Fitting a minibinder to a relaxase domain from Ruminococcus

A phenylalanine on one of the target's helices marks this site, with a tryptophan beside it and a strand and several loops nearby. The target is a relaxase/mobilisation nuclease domain-containing protein from Ruminococcus, and the binder has 64 residues. All structures and outcomes here come from computation, not experiment.

Target: MEILKVIHHTQGGEKYRYTAPRYALDERKVMWQCFGVQLFDPIAIYQQMRIVSDFWGNTGKNTIFHFVISFSKEKVKDAFTAMRFTKEIFDYLLRYHQIVISIHKEDQGGSLYHAHVIMSTTNYLDGDLFEDKDENFFIIAQRIANATRSSCLLEILYSVGKTMQDTDKNQDENMNKKEGFKRIFSPQWE

Starting binder: MRHPYAEILLKDIEKLSEYEQEAYRNMIEAAEKAPDMEKKLRAIMYLVLGVKVDEKGNVSRDPF

Modelled complex:
């Protein structure tokens, strides 16, 4: 079973959005690629996405999405396969959005390879937004299932209010595991 | 005659993918029609070349 996590950056202000690309591109990365954004400094990635949002008049709206695909060991056995699947899954968005893909290798039981995807909300061609709607995430989860010929569990992870006094990022991860939306998607070719 | 920043940008984007070239060309054209054209062109200079250009034309890297 493949797992898609959708991580919302609705708490902690803009500071966390500046650091999300740094975590995606940290020492765990074994393969990475940038689309429509230059890798000068991982912190500068959010700044570039912010500039595109402001350019098209989307100031004050959500600027990024963070997706994590946990691939099963049965379907993904190397970083090249993980990257190829991730590019296939996001192909309909790669043409229009600033995207960073970073493949991590970390044994987590049933999963060895994870794809971190940091995506701008603004289409840099015309300024249209990738909206924060569940049906847009359903499309990604279905594309994962189709590409891997495996079931995909979608997990949409919400921040628990801005009154959560969470300076510990590990505690945030544990809380997000307890709260969110879940749905299973099956390959359509069956 | 086109703004010098737009000429620089149109040449430099040729090394990018076809989709990136299309997107940046559209942004350059939108900037050229905007009342804040030079500010918008300077924003594209950062996106394409990774350099900050101030109102006086001084070039610097974002220290962050």
């Amino acid at each position: 079973m493949e797992i898609l996590k959708v991580i919302h950056h609705t708490q902690g202000g803009e500071k966390y959005r500046y650091t999300a690309p740094r975590y995606a591109l940290d020492e765990r990365k074994v393969m990475w690629q940038c689309f429509g954004v230059q890798l000068f400094d991982p912190i500068a990635i959010y700044q570039q996405m912010r500039i595109v949002s402001d350019f098209w008049g989307n100031t004050g709206k959500n600027t990024i999405f963070h997706f994590v695909i946990s691939f099963s060991k049965e379907k993904v056995k190397d970083a090249f396969t993980a990257m190829r699947f991730t590019k296939e899954i996001f192909d309909y968005l790669l043409r229009y959005h600033q995207i960073v893909i970073s493949i991590h290798k970390e044994d987590q039981g049933g999963s060895l390879y994870h794809a971190h995807v940091i995506m701008s909300t603004t289409n840099y061609l015309d300024g249209d937004l990738f909206e924060d709607k569940d049906e847009n995430f359903f499309i990604i989860a279905q594309r994962i299932a189709n590409a891997t010929r495996s079931s995909c569990l979608l997990e949409i992870l919400y921040s628990v209010g801005k009154t959560m006094q969470d300076t510990d990022k590990n505690q945030d991860e544990n809380m997000n595991k307890k709260e969110g939306f879940k749905r299973i998607f099956s390959p359509q070719w069956e | 005659m086109r703004h010098p920043y737009a000429e620089i940008l149109l040449k430099d984007i040729e090394k990018l993918s076809e989709y990136e070239q299309e997107a940046y060309r559209n942004m350059i054209e939108a900037a050229e029609k905007a009342p804040d054209m030079e500010k918008k062109l300077r924003a594209i200079m950062y996106l394409v070349l990774g350099v900050k250009v101030d109102e006086k034309g001084n070039v610097s890297r974002d220290p962050f």

Initially, the binder's second and third helices gather around target Phe55, and binder Tyr19 and Glu20 meet target Arg95 and Gly36, respectively. Each mutant is made from and compared with the template, the best design so far.

The first mutant changes glycine 50 to valine and aspartate 62 to leucine, and is predicted to bind far worse. Both sit in binder loops, where Gly50 grazes target Phe40 and Asp62 has no lasting contact. The mutant has no reliable placement, perhaps because the loop needs glycine's flexibility.

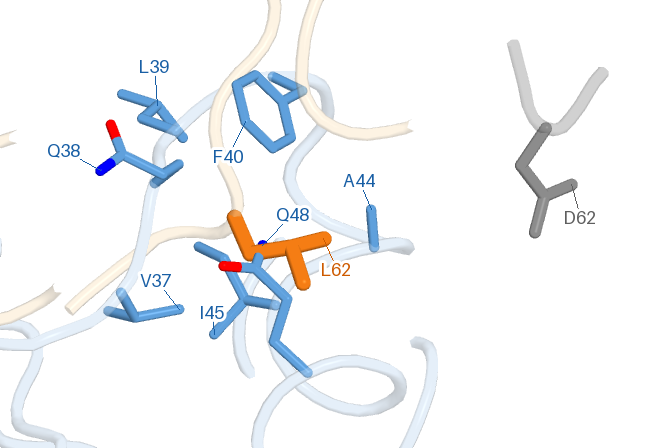
Aspartate 62 to leucine near target Gln38 and Phe40, with the old side chain gray, the new one orange and target residues blue. Here and below, any dashes link polar atoms that lie close in one sampled model; the description keeps to bonds found in a majority of the models.

Changing lysine 40 to alanine and lysine 52 to phenylalanine also gives far worse predicted binding. Binder Lys40, in the third helix, lies against target Phe55, while loop residue Lys52 makes no stable contact. No dependable pose emerges; alanine may be too short to cover the ring.

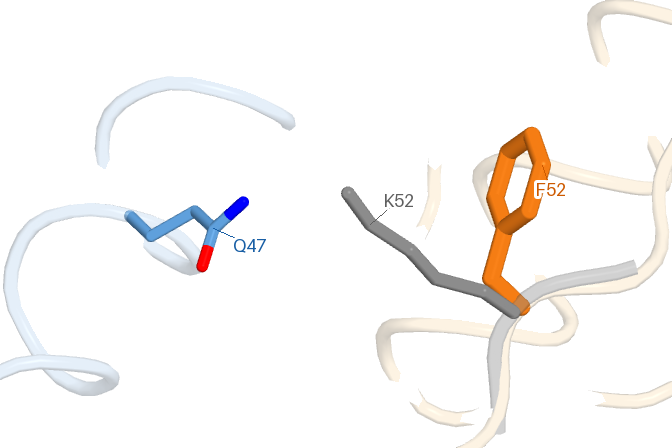
Lysine 52 to phenylalanine, overlaid on the template's pose near target Gln47.

With alanine 43 to glycine, isoleucine 44 to valine and tyrosine 46 to glutamate, all in the third helix, the binder is predicted to bind far better. Val44 keeps the contact with target Phe55, and Gly43, like alanine, skims target Ile51. Glu46 gives up tyrosine's hydrogen bond to target Gln47 and most of its packing on Ile51. The binder shifts, so that its Leu16 reaches target Gln38, its Tyr19 reaches Leu94, and its Glu20 hydrogen-bonds to the Val37 backbone. Smaller side chains may permit this reseating, though no single change can be credited. This becomes the template.

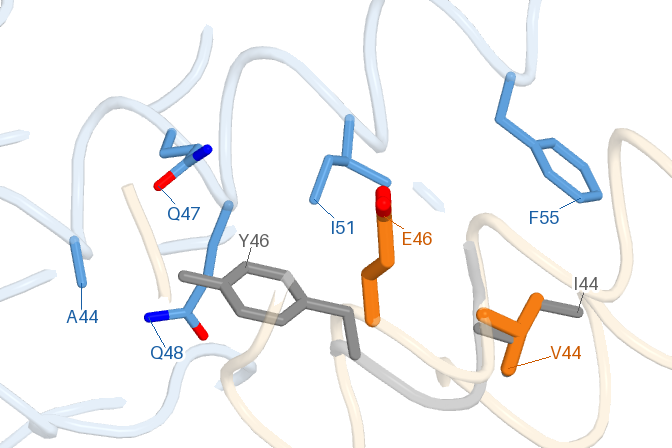
Tyrosine 46 to glutamate and isoleucine 44 to valine, with target Gln47, Ile51 and Phe55.

Lysine 15 to arginine with tyrosine 19 to aspartate is predicted to bind far worse. Arg15, in the first helix, gains a glancing contact with target Gln38. Tyr19, in the second, spans target Phe35, Leu94 and Arg95, whereas aspartate reaches only Arg95. The recently gained contacts of binder Leu16 and Glu20 go too, suggesting that the ring steadies this region.

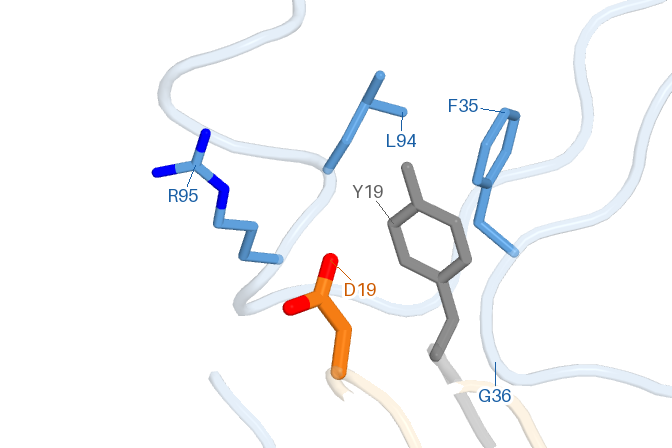
Tyrosine 19 to aspartate, with target Phe35, Leu94 and Arg95.

For glutamate 18 to aspartate and glutamate 20 to leucine, predicted binding is much worse. In the template, Glu18 forms a salt bridge with target Arg95, and Glu20 hydrogen-bonds to the backbone of target Gly36 and Val37. Leucine's side chain cannot make such bonds, which may explain why no convincing pose remains.

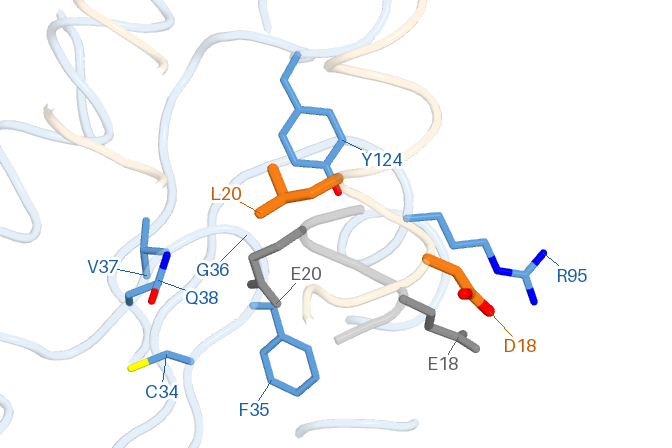
Glutamate 20 to leucine and glutamate 18 to aspartate, with target Gly36, Val37 and Arg95.

A mutant carrying leucine 47 to isoleucine and lysine 52 to serine is predicted to bind far worse. Binder Leu47, in the third helix, nestles against target Gln48, Ile51 and Val52, while its backbone bonds to Gln38. The mutant cannot be placed with confidence. Isoleucine's earlier branching may fit poorly, although the loss of Lys52 could also matter.

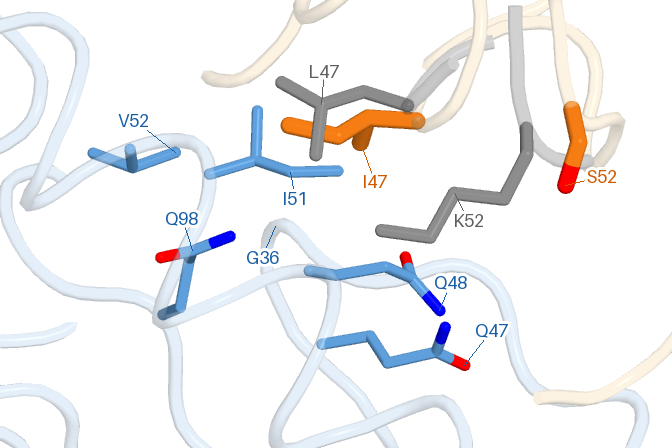
Leucine 47 to isoleucine and lysine 52 to serine, with target Gln48, Ile51 and Val52.

Pairing aspartate 12 to glutamate with tyrosine 19 to aspartate makes predicted binding far worse. Binder position 12 stays off the target. Asp19 forms a salt bridge with target Arg95, but this apparently cannot replace the ring's packing on Phe35 and Leu94. Binder Glu20 also lets go of target Gly36.

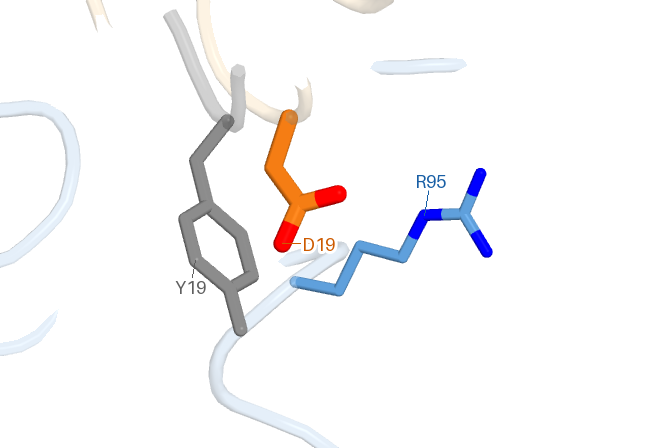
Tyrosine 19 to aspartate beside target Arg95, with the template overlaid on the mutant's pose.

Tyrosine 19 to tryptophan, valine 48 to histidine and phenylalanine 64 to asparagine together are predicted to bind much worse. All alter contacting residues: besides Tyr19, binder Val48 bonds through its backbone to target Gln38, and the terminal Phe64 rests on target Tyr18 and Gln47. With no trustworthy pose, the blame cannot be divided.

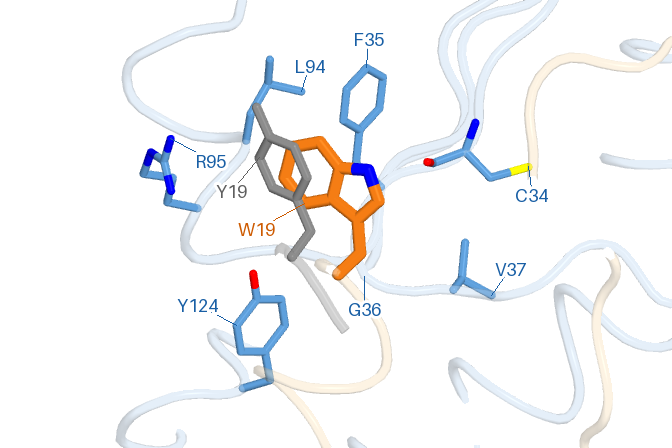
Tyrosine 19 to tryptophan, overlaid on the template's pose near target Phe35, Leu94 and Arg95.

Combining tyrosine 19 to aspartate with glycine 43 back to alanine is predicted to bind worse. Ala43 brushes target Ile51 and Phe55, and binder Ala23 and Met27 pick up target Leu125 and Trp56, respectively. These gains seem insufficient, since Asp19 again retains only target Arg95.

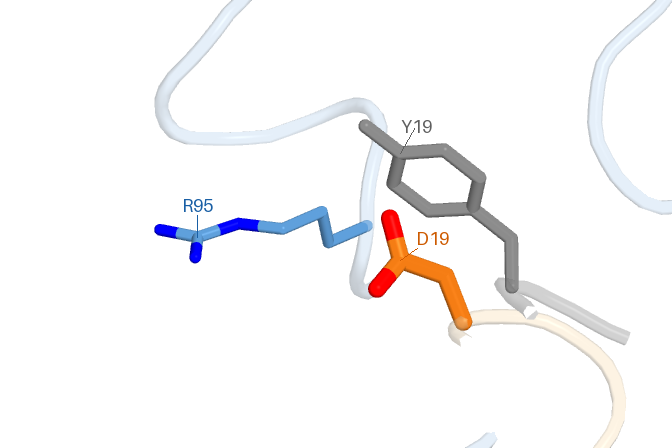
Tyrosine 19 to aspartate beside target Arg95, with the two designs superimposed.

When glutamate 22 goes to tyrosine, alanine 31 to valine and glycine 50 to tryptophan, the prediction is far worse binding. Binder Glu22 normally forms a salt bridge with target Arg95, and Ala31 sits against target Phe55. No clear pose survives; lost charge, crowding or a strained binder loop could each be responsible.

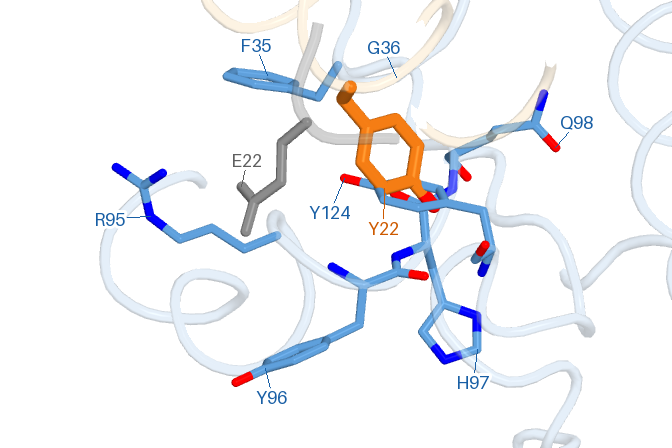
Glutamate 22 to tyrosine, overlaid on the template's pose near target Arg95 and Tyr124.

Glutamate 18 to aspartate with proline 63 to leucine is predicted to bind worse. In the binder's tail, Leu63 trades proline's light touch on target Gln47 for packing on Phe40. Asp18, however, loses the salt bridge to target Arg95, plausibly because it is shorter. Binder Tyr24 gains target Gly36 and Tyr124, but binder Tyr19 slips off Phe35 and Leu94.

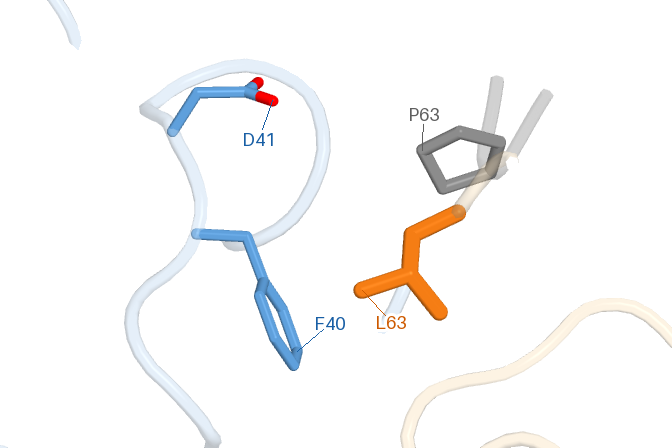
Proline 63 to leucine, with target Phe40 and Asp41.

Lysine 15 to arginine with valine 59 to proline is predicted to bind better. Arg15 just reaches target Gln38, which lysine did not, and loop position 59 remains out of contact. Proline might stiffen the loop, but the contacts explain little. Both changes enter the template.

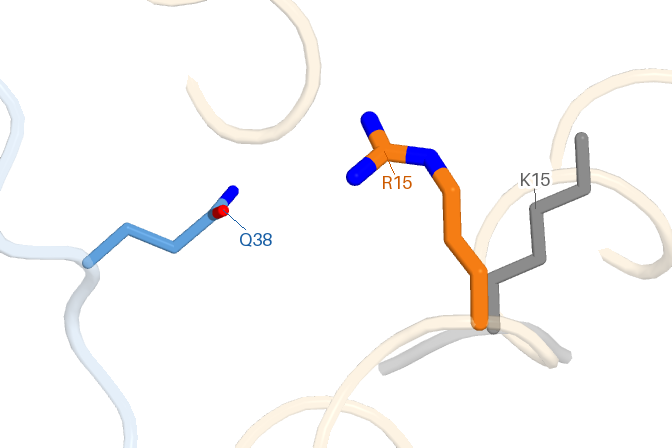
Lysine 15 to arginine, with target Gln38.

Changing lysine 11 to arginine, tyrosine 19 to aspartate and arginine 61 to asparagine leaves the binder predicted to bind worse. Positions 11 and 61 make no steady contact before or after. Asp19 once more gives up target Phe35 and Leu94, and binder Leu16 leaves target Gln38, so the missing ring is the likeliest cause.

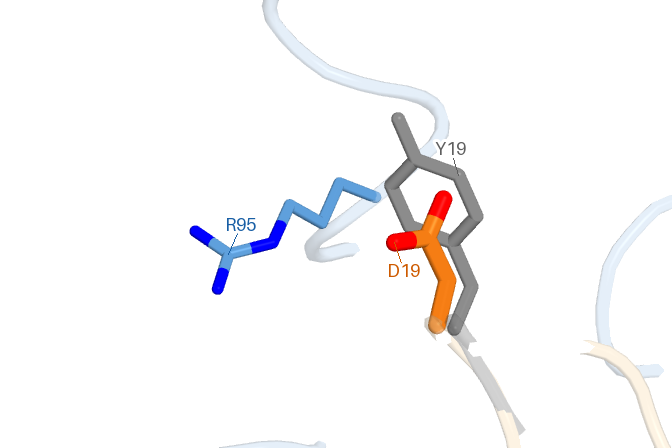
Tyrosine 19 to aspartate next to target Arg95, with the template laid onto the mutant's pose.

Alanine 30 to tryptophan, valine 48 to glutamine and glycine 50 to leucine yield far worse predicted binding. Ala30, in the binder's second helix, faces target Phe55 and Trp56. The mutant finds no credible pose. Tryptophan may be too bulky there, but the changes at Val48 and Gly50 cloud the matter.

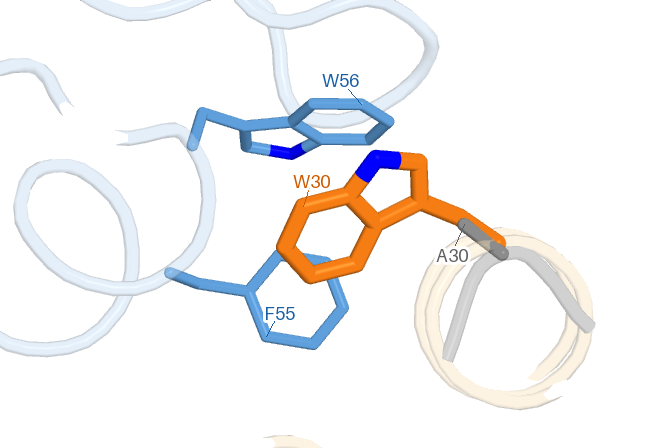
Alanine 30 to tryptophan, overlaid on the template's pose near target Phe55 and Trp56.

With methionine 27 to leucine and alanine 30 to isoleucine, the binder is predicted to bind better. Leu27 keeps target Phe55 and exchanges Val52 for Tyr124. Ile30 meets target Phe55 and Trp56 as alanine did, but offers more nonpolar surface. The pair probably fills this aromatic patch more snugly, although binder Tyr19 loses target Leu94. Both changes are kept.

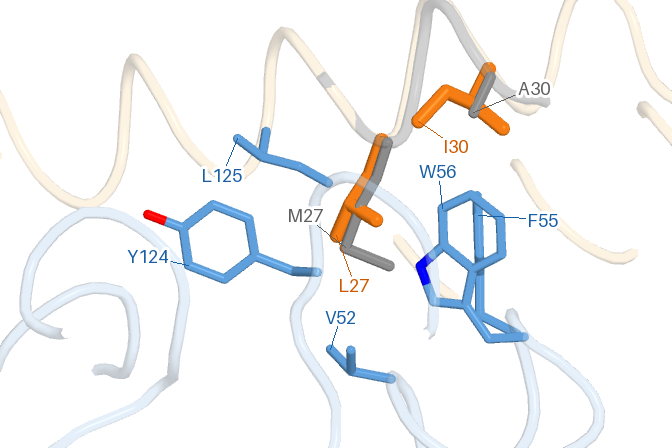
Methionine 27 to leucine and alanine 30 to isoleucine, with target Phe55, Trp56 and Tyr124.

This is the best design overall, with a confidently modelled interface and far better predicted binding than the start. It carries Arg15, Leu27, Ile30, Gly43, Val44, Glu46 and Pro59.

Final binder: MRHPYAEILLKDIERLSEYEQEAYRNLIEIAEKAPDMEKKLRGVMELVLGVKVDEKGNPSRDPF

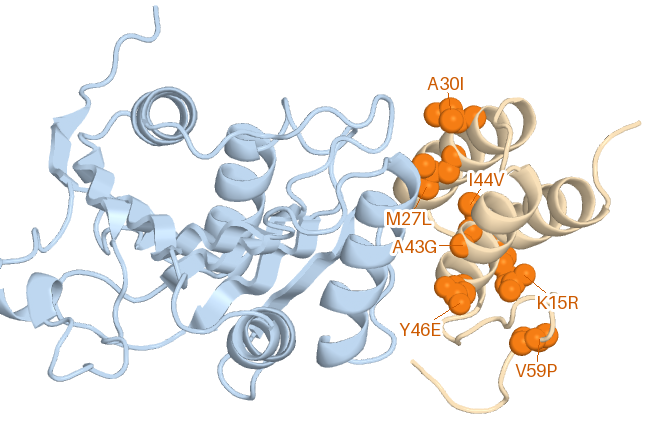
The final complex, with the target pale blue, the binder pale orange and side chains that differ from the start as orange spheres.

The predictions favor moderate-sized aliphatic side chains at binder positions 27 and 30 against target Phe55 and its aromatic neighbors, supported by Ala31 and Lys40. They favor leucine at binder position 47 on target Ile51 and Val52, with backbone bonds from positions 47 and 48 to target Gln38, and Phe64 alongside. At the other end, they favor binder Tyr19 across target Phe35 and Arg95, glutamates at 18 and 22 pairing with that arginine, and Glu20 on the target's Gly36 and Val37 backbone.

Since changes always came in groups, the cautions are inferences. The clearest is to avoid aspartate at binder position 19. Shortening Glu18, replacing Gly50 or Lys52, and introducing large aromatic side chains at the interface also consistently accompany worse predicted binding.